# Fitting a small helical binder to a LuxR family regulator

What does the binder have to cover? Its target offers a largely greasy surface built from two helical stretches, with small residues that let a partner come close and a few polar and charged groups at the edges. The target is a LuxR family transcriptional regulator from Alphaproteobacteria, a member of a family of DNA-binding proteins that switch genes on or off.

Target sequence: MLENNPGFKIAIADDHALVRGGLGILIKTLHPDTTIVECNSYDKVLRKLEDGPVDLLLIDLLMPGMQSVESIKEICDTWPDLPVVVVSVREETQIIRQVLRVGAVGYIPKTSSPDVTINAIRLVLSGGIYVPPLALEIRGRSEDLLVSENEGSGFGESHSGVVTKNGPLTERQVKVLQLIAEGRSNKDVAEELGLTPGTIKMHLSRIYKALGAKSRTDAVAKFNRLSQEN

Which residues make up this surface? One helical stretch supplies A17, L18, G21, G22, L23, I25, L26 and T29, and the other supplies P114, D115, T117 and I118. Loop residues H16, K110, S112 and S113 lie at the margins.

What covers it at the start? An 82-residue minibinder does, mainly through its third helix, with help from the fourth.

Starting binder: SAYDKVLEELRKLFPNATEDELRRLAKDAVDLLKKAVESGKMVQYFYQFVVLPTKYLKDTDSVTIEQLQEAYKILVGIVENN

In silico complex, binder last:
């Protein structure tokens, strides 16, 4: 249960007020303490992201000022700690794959069933990556590689050289682990890194999966062993 | 019919929509509302209900999310009783 912690701060960018409102309601049903930041254009998204960190961006490809995949790439490159999920009517497999390749952590077609939509949002808020089935089809394989290659490092961070049985940790993941190993709270780690506690929670979820850890204490113990062996 | 009653409620919500737009919207809305009733997944289907007008209508800015929430309750009732 989310006790005594501020909720997520989530930006929702779509030029339809109803879509922003509906996504906001859906998100608050999952996490009632969430703060919603609404944007109706690409320029407003950029200004909001410059104003301060958010934990998740849900963004449409068809807003004023958007240049489709290139705008997603710009956001992911500029804010590499920000999980970006595209929510759009565009269902072309190539667009979905390109969005994921440039660093987005999810793509939710607006035609997705209600169960798919809510579970995709839940997954991303837990630090996961959502890939719709259309992006995984191999029929008529193109020059583009399979979607699994498009799921790279997740947040666009370079790898740190610290290797677990489940793959290398990013430099950001190692930094987060170092700080929690010092006994720092999620709030303290967030302040140190210029992030929110929600973003740190998402990093920790990914870190636990990478380490095969069951808890914060277990993660620190496993990290300390890796640091001694490396 | 459930369709005719749903169409009438949608006409009240979107007075500037054309009749052709409203009929297309009502057809998909009835299907979606039946699925919501059958499954009991009201929140999940409410989101899909909110997205549906943006597919068919050119201007949805005149309707608030609160108006849509209230309409959804009415429309679910129509489908449950028919």
């Amino acid at each position: 249960m989310l006790e005594n912690n501020p909720g997520f701060k989530i930006a929702i960018a779509d030029d339809h007020a109803l879509v922003r409102g509906g996504l906001g309601i859906l998100i608050k049903t999952l996490h009632p303490d969430t703060t919603i930041v609404e944007c109706n254009s690409y320029d407003k998204v950029l200004r909001k992201l410059e104003d301060g960190p958010v934990d998740l961006l849900l963004i449409d490809l068809l807003m004023p000022g958007m240049q489709s995949v290139e705008s997603i790439k710009e956001i992911c490159d500029t804010w590499p700690d920000l999980p970006v999920v595209v929510v759009s009517v565009r269902e072309e497999t190539q667009i979905i794959r390109q969005v994921l390749r440039v660093g987005a952590v999810g793509y939710i077609p607006k035609t997705s069933s209600p169960d798919v939509t809510i579970n995709a949002i839940r997954l991303v808020l837990s630090g996961g990556i959502y890939v719709p089935p259309l992006a995984l089809e191999i029929r008529g394989r193109s020059e583009d590689l399979l979607v699994s290659e498009n799921e790279g490092s997740g947040f666009g961070e370079s790898h740190s050289g610290v290797v677990t049985k489940n793959g290398p940790l990013t430099e950001r993941q190692v930094k987060v682990l170092q700080l929690i190993a010092e006994g720092r709270s999620n709030k303290d780690v967030a302040e140190e890194l210029g992030l929110t506690p929600g973003t740190i929670k998402m990093h920790l979820s990914r870190i636990y999966k990478a380490l095969g850890a069951k808890s914060r204490t277990d993660a620190v113990a496993k990290f300390n062993r890796l640091s001694q062996e490396n | 019919s459930a369709y005719d009653k749903v169409l009438e409620e949608l006409r009240k919500l979107f007075p500037n929509a054309t009749e052709d737009e409203l009929r297309r919207l009502a057809k998909d809305a009835v299907d979606l509302l039946k699925k919501a009733v059958e499954s009991g997944k009201m929140v999940q289907y409410f989101y899909q209900f909110v997205v549906l007008p943006t597919k068919y209508l050119k201007d949805t800015d005149s309707v608030t999310i609160e108006q849509l929430q209230e309409a959804y309750k009415i429309l679910v009732g129509i489908v449950e009783n028919n």

In this binder, Y47 sits over G22, L23, L26 and T117, while V50 meets L18 and G22. K41 forms a salt bridge with the target's D115, and I65 and L68 add greasy contacts from helix 4.

How far can the results be trusted? Every structure and every effect on binding described here is computed, and none has been tested in the laboratory. Each design changes the parent, meaning the best design so far, and replaces it only if predicted to bind better.

## Y45→R

What happens when binder residue Y45, a helix 3 tyrosine resting against the target's P114, becomes arginine? The mutation is predicted to diminish binding, so the starting binder remains the parent. R45 has no reliably modeled position against the target. A likely reason is the loss of the aromatic ring, a surface that suits proline well.

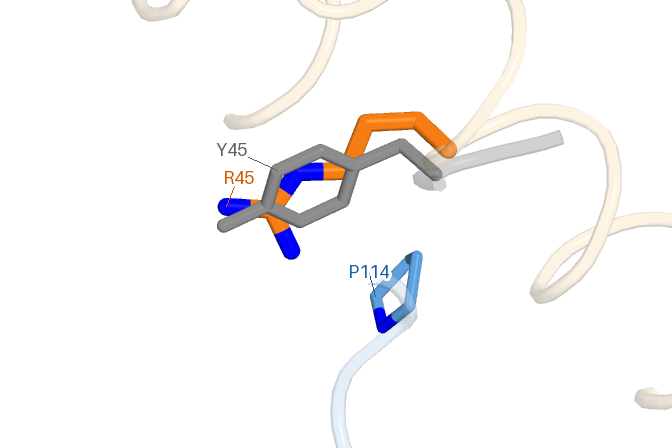
Close-up of Y45→R near the target's P114, with the old side chain in gray, the new one in orange and the target in blue. In every panel, a dashed line is a polar contact in that particular model; the text follows the consensus of the predictions, so the two can differ.

## V51→A

Can V51, which lies against the target's K110 from helix 3, be trimmed to alanine? Predicted binding is diminished, and the parent is kept. The model gives A51 no dependable contact. Alanine is smaller, so it probably covers less of the greasy part of the lysine side chain.

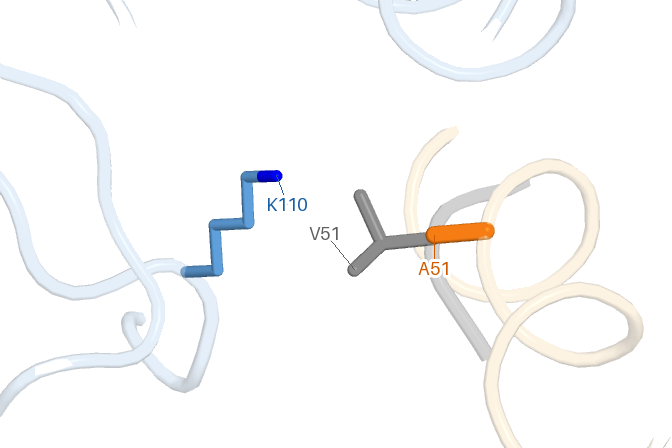
Close-up of V51→A beside the target's K110.

## Y47→H

Would histidine serve in place of Y47, the helix 3 tyrosine that reaches G22, L23, L26 and T117 on the target? This design is expected to bind less well than the parent, which stays unchanged. H47 is not placed with confidence. Histidine is also aromatic, but it is smaller and more polar, and that may suit this mostly greasy patch less.

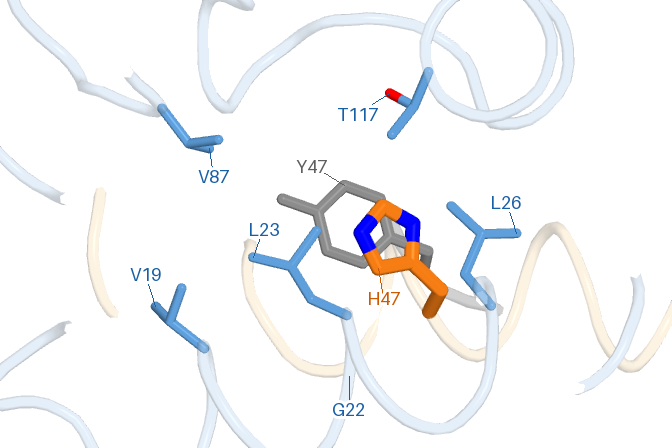
Close-up of Y47→H among the target's G22, L23, L26 and T117.

## S39→T

Does a change away from the contact surface matter? S39 lies in helix 2 of the binder and has no stable contact with the target; here it becomes threonine. The mutation is predicted to boost binding, and the design with T39 becomes the new parent. T39 has no stable target contact either, so the contacts leave the gain unexplained.

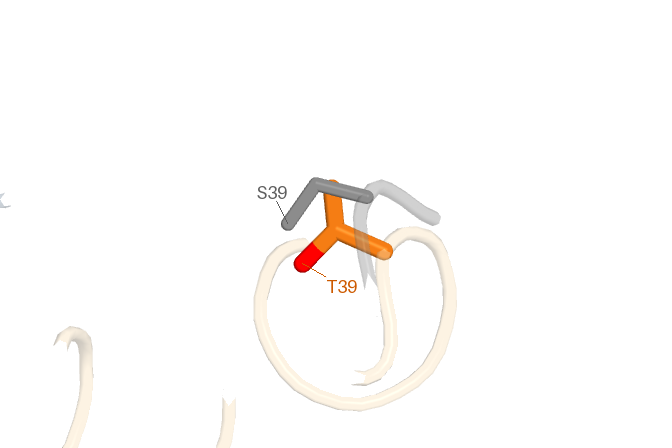
Close-up of S39→T, where no target residue is close enough to be drawn.

## Q44→E

What does a negative charge do at position 44? In the parent, helix 3 residue Q44 rests on the target's P114, and the mutation makes it glutamate. Predicted binding is about the same, so the parent is retained. E44 keeps the proline contact but sits near D115, which is also negative, and Y47 loses its contact with T117. Some repulsion between the two acids is likely, though any cost appears to be balanced elsewhere.

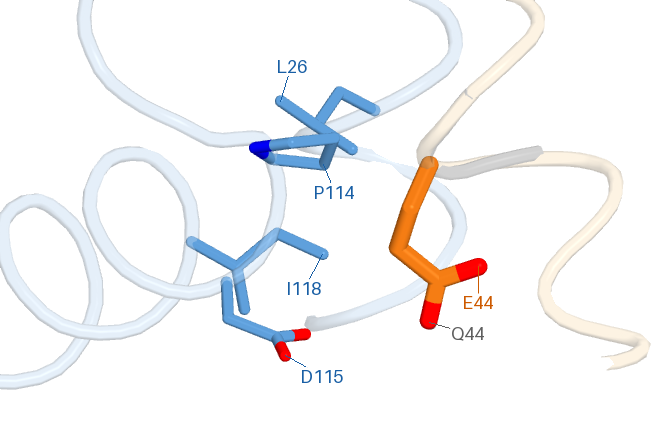
Close-up of Q44→E near the target's P114, D115 and I118.

## D61→H

How does the loop before helix 4 respond to histidine? D61 makes only light contact with the target's D15 and A17 before the mutation. The change is predicted to diminish binding, and the parent stands. H61 has no well-defined place at the interface. The swap removes an acid, but such slight contacts cannot show whether that is the cause.

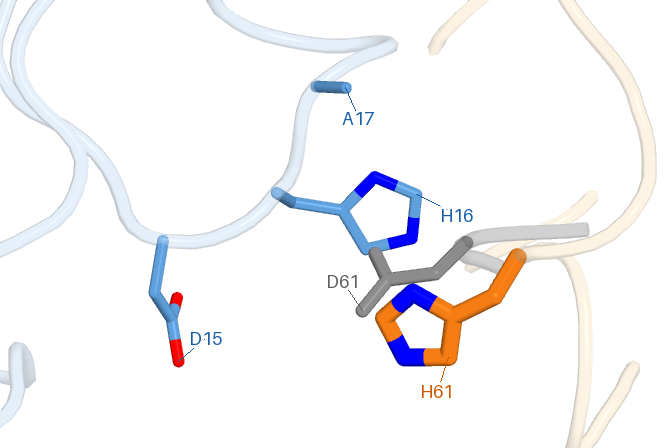
Close-up of D61→H by the target's D15, H16 and A17.

## V51→A, now alongside T39

Does trimming V51 look different in the current parent? The valine still lies against the target's K110, and alanine again takes its place. Binding is predicted to be strongly diminished, so V51 stays. As before, A51 has no trustworthy contact. The loss of greasy bulk remains the likely reason, although it does not explain why the drop is larger in this background.

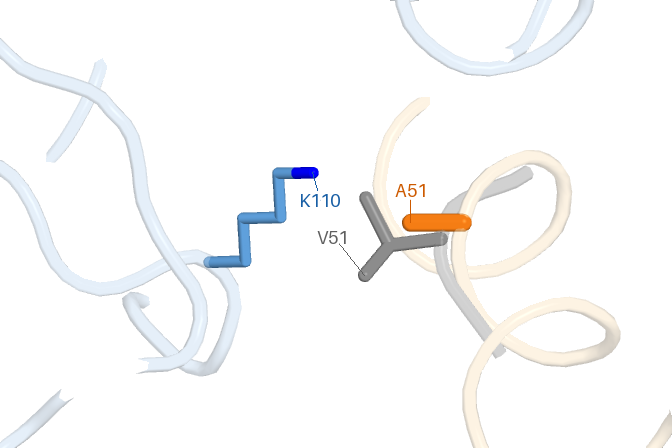
Close-up of V51→A beside the target's K110, in the parent carrying T39.

## Q69→H

Is histidine a fair substitute for Q69, a helix 4 residue that grazes the target's I25? The model expects weaker binding, and the parent does not change. H69 has no lasting contact with the target. The original contact is so light that its loss is only a partial explanation at best.

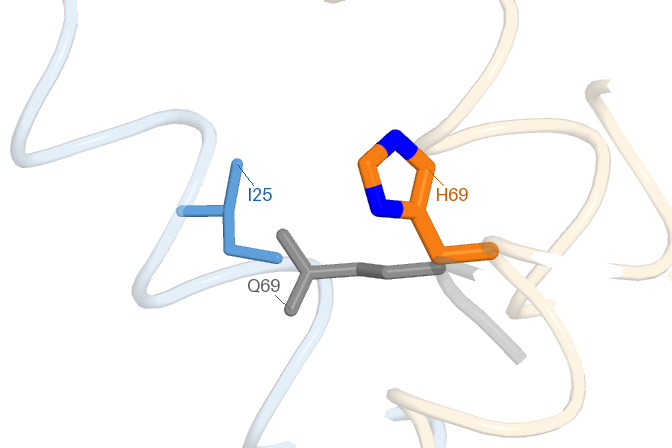
Close-up of Q69→H near the target's I25.

## Y47→R

What if Y47 gives way to a long, positively charged arginine? The tyrosine again covers G22, L23, L26 and T117 on the target. A large drop in binding is predicted, and the parent is kept. R47 cannot be placed confidently. Putting a charge against a mostly greasy patch is the probable problem.

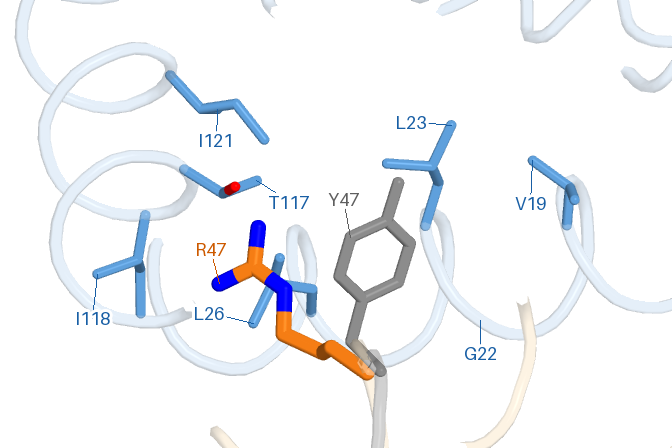
Close-up of Y47→R, laid onto the earlier design's pose, with the target's G22, L23, L26 and T117.

## T64→L

Could a greasier residue at position 64 make more of the target's L18? T64, at the loop leading into helix 4, only skims that leucine, and the mutation replaces it with leucine. The design is predicted to diminish binding, leaving the parent in place. L64 does not settle into a clear position. Two leucines should be compatible in principle, so the contacts do not account for this result.

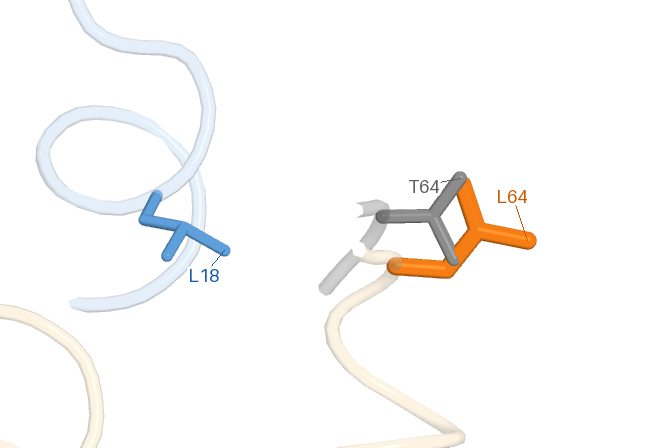
Close-up of T64→L near the target's L18.

## Y45→V

If arginine does not suit position 45, does a small greasy residue? Here Y45, still resting on the target's P114, becomes valine. Binding is again predicted to weaken, and the tyrosine remains. V45 keeps only a faint contact with P114. Valine is greasy but lacks both the size and the ring of tyrosine, which fits the idea that the proline favors an aromatic partner.

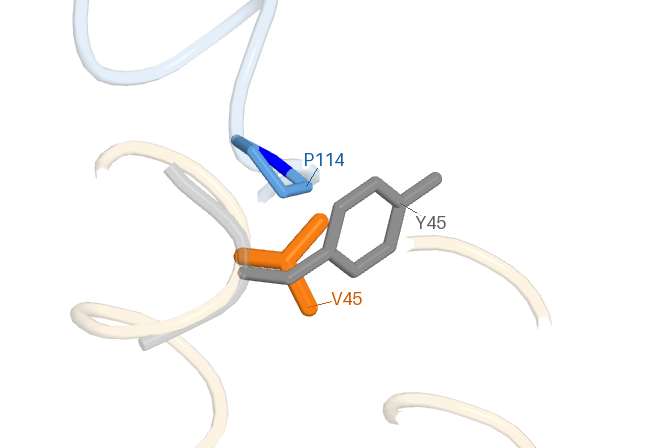
Close-up of Y45→V at the target's P114.

## V50→A

What happens when side chain bulk is removed in the middle of helix 3? V50 lies against the target's L18, and the mutation shortens it to alanine. This design is predicted to boost binding by a large margin, and it becomes the new parent, now with both T39 and A50. A50 itself makes only light contact with L18 and G22, while the binder's P53 gains a contact with L18. The smaller residue may allow a closer overall fit.

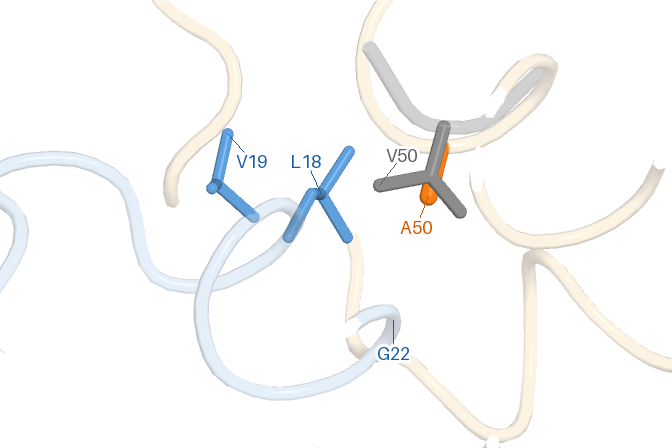
Close-up of V50→A facing the target's L18, V19 and G22.

## Q48→Y

Can a larger side chain improve on Q48? This helix 3 glutamine hydrogen-bonds to the backbone of the target's S112 and rests on P114; the mutation makes it tyrosine. Despite a richer set of contacts, binding is predicted to diminish, and the parent stays. Y48 hydrogen-bonds to the backbone of S112 and S113 and to T117, and also lies against S112, S113 and P114. The added bulk may carry a cost that the contacts do not reveal.

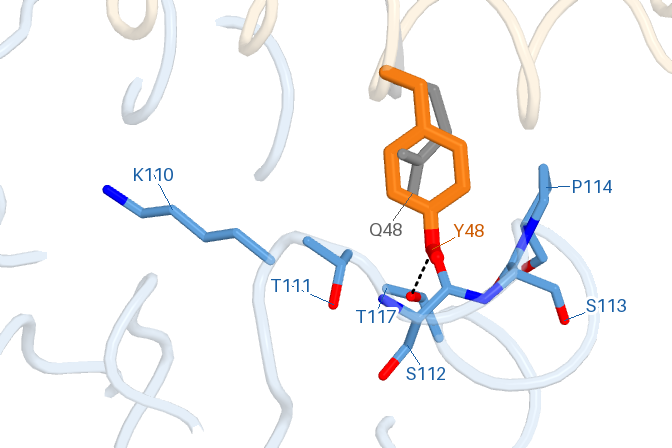
Close-up of Q48→Y with the target's S112, S113, P114 and T117.

## D61→E

Does position 61 accept a longer acid? D61 makes slight contact with the target's A17, and glutamate replaces it. Predicted binding is essentially level with the parent, which is retained. E61 gains a hydrogen bond to the backbone of A17, yet this brings no clear benefit. Keeping the negative charge is tolerated here, whereas histidine is predicted to be worse.

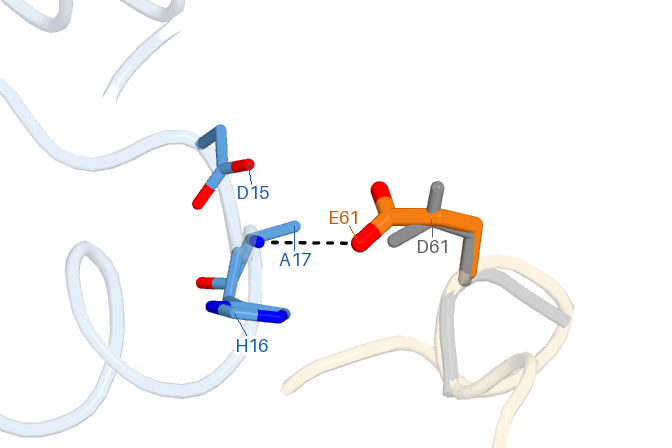
Close-up of D61→E by the target's D15, H16 and A17.

## A50→I

With alanine now at position 50, would a large greasy residue fill the space better? A50 lightly meets the target's L18 and G22, and the mutation makes it isoleucine. The prediction is a severe loss of binding, so alanine stays. I50 does make fuller contact with L18 and G22, and V51 gains V19, but P53 loses L18 and Q69 loses I25. The extra bulk probably disturbs the surrounding fit.

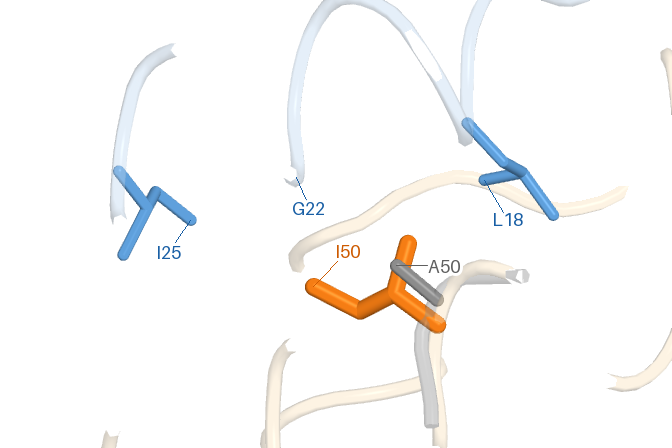
Close-up of A50→I against the target's L18, G22 and I25.

## Y47→M

Can a flexible, greasy methionine do the work of Y47, which covers G22, L23, L26 and T117 on the target? Binding is predicted to fall sharply, and the parent is unchanged. M47 keeps its contacts with G22, L23 and L26 but loses T117. Greasiness alone therefore seems insufficient, and the broad aromatic ring of tyrosine is likely part of what this site favors.

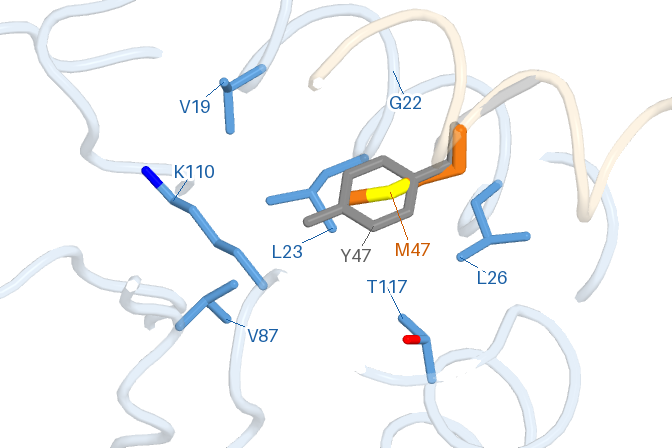
Close-up of Y47→M among the target's G22, L23, L26 and T117.

## The best design

Which design comes out ahead? It is the one carrying S39→T and V50→A, with a large predicted gain in binding over the starting binder.

Final binder: SAYDKVLEELRKLFPNATEDELRRLAKDAVDLLKKAVETGKMVQYFYQFAVLPTKYLKDTDSVTIEQLQEAYKILVGIVENN

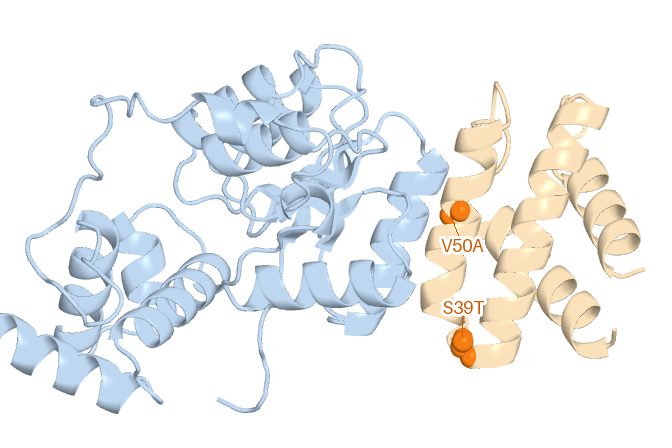
The whole final complex, with the target in pale blue, the binder in pale orange and the side chains that differ from the start as orange spheres.

## What this target wants from a binder

Which positions carry the interface? The predictions favor a helix 3 centered on Y47, whose large aromatic side chain covers G22, L23, L26 and T117. Histidine, arginine and methionine are all predicted to be worse there. Y45 follows a similar pattern against P114, where neither arginine nor valine replaces it well.

Where should side chains be small, and where not? Position 50, facing L18 and G22, favors alanine over valine and isoleucine. Its neighbor V51 favors keeping its bulk near K110, since alanine is predicted to weaken binding in both backgrounds tried.

What about the polar edge? Q48 is favored over tyrosine beside S112 and P114, even though tyrosine makes more contacts. Position 44 accepts glutamine or glutamate, and position 61 accepts either acid but not histidine. K41 pairs with D115, a sensible match of charges that no mutation here tests.

What is best avoided? The predictions speak against charge or lost aromatic surface at position 47, added bulk at position 50, and judging a design by its number of contacts. Some effects, such as the gain from T39 and the losses from L64 and H69, remain without a clear explanation in the contacts, so they are better treated as observations than as rules.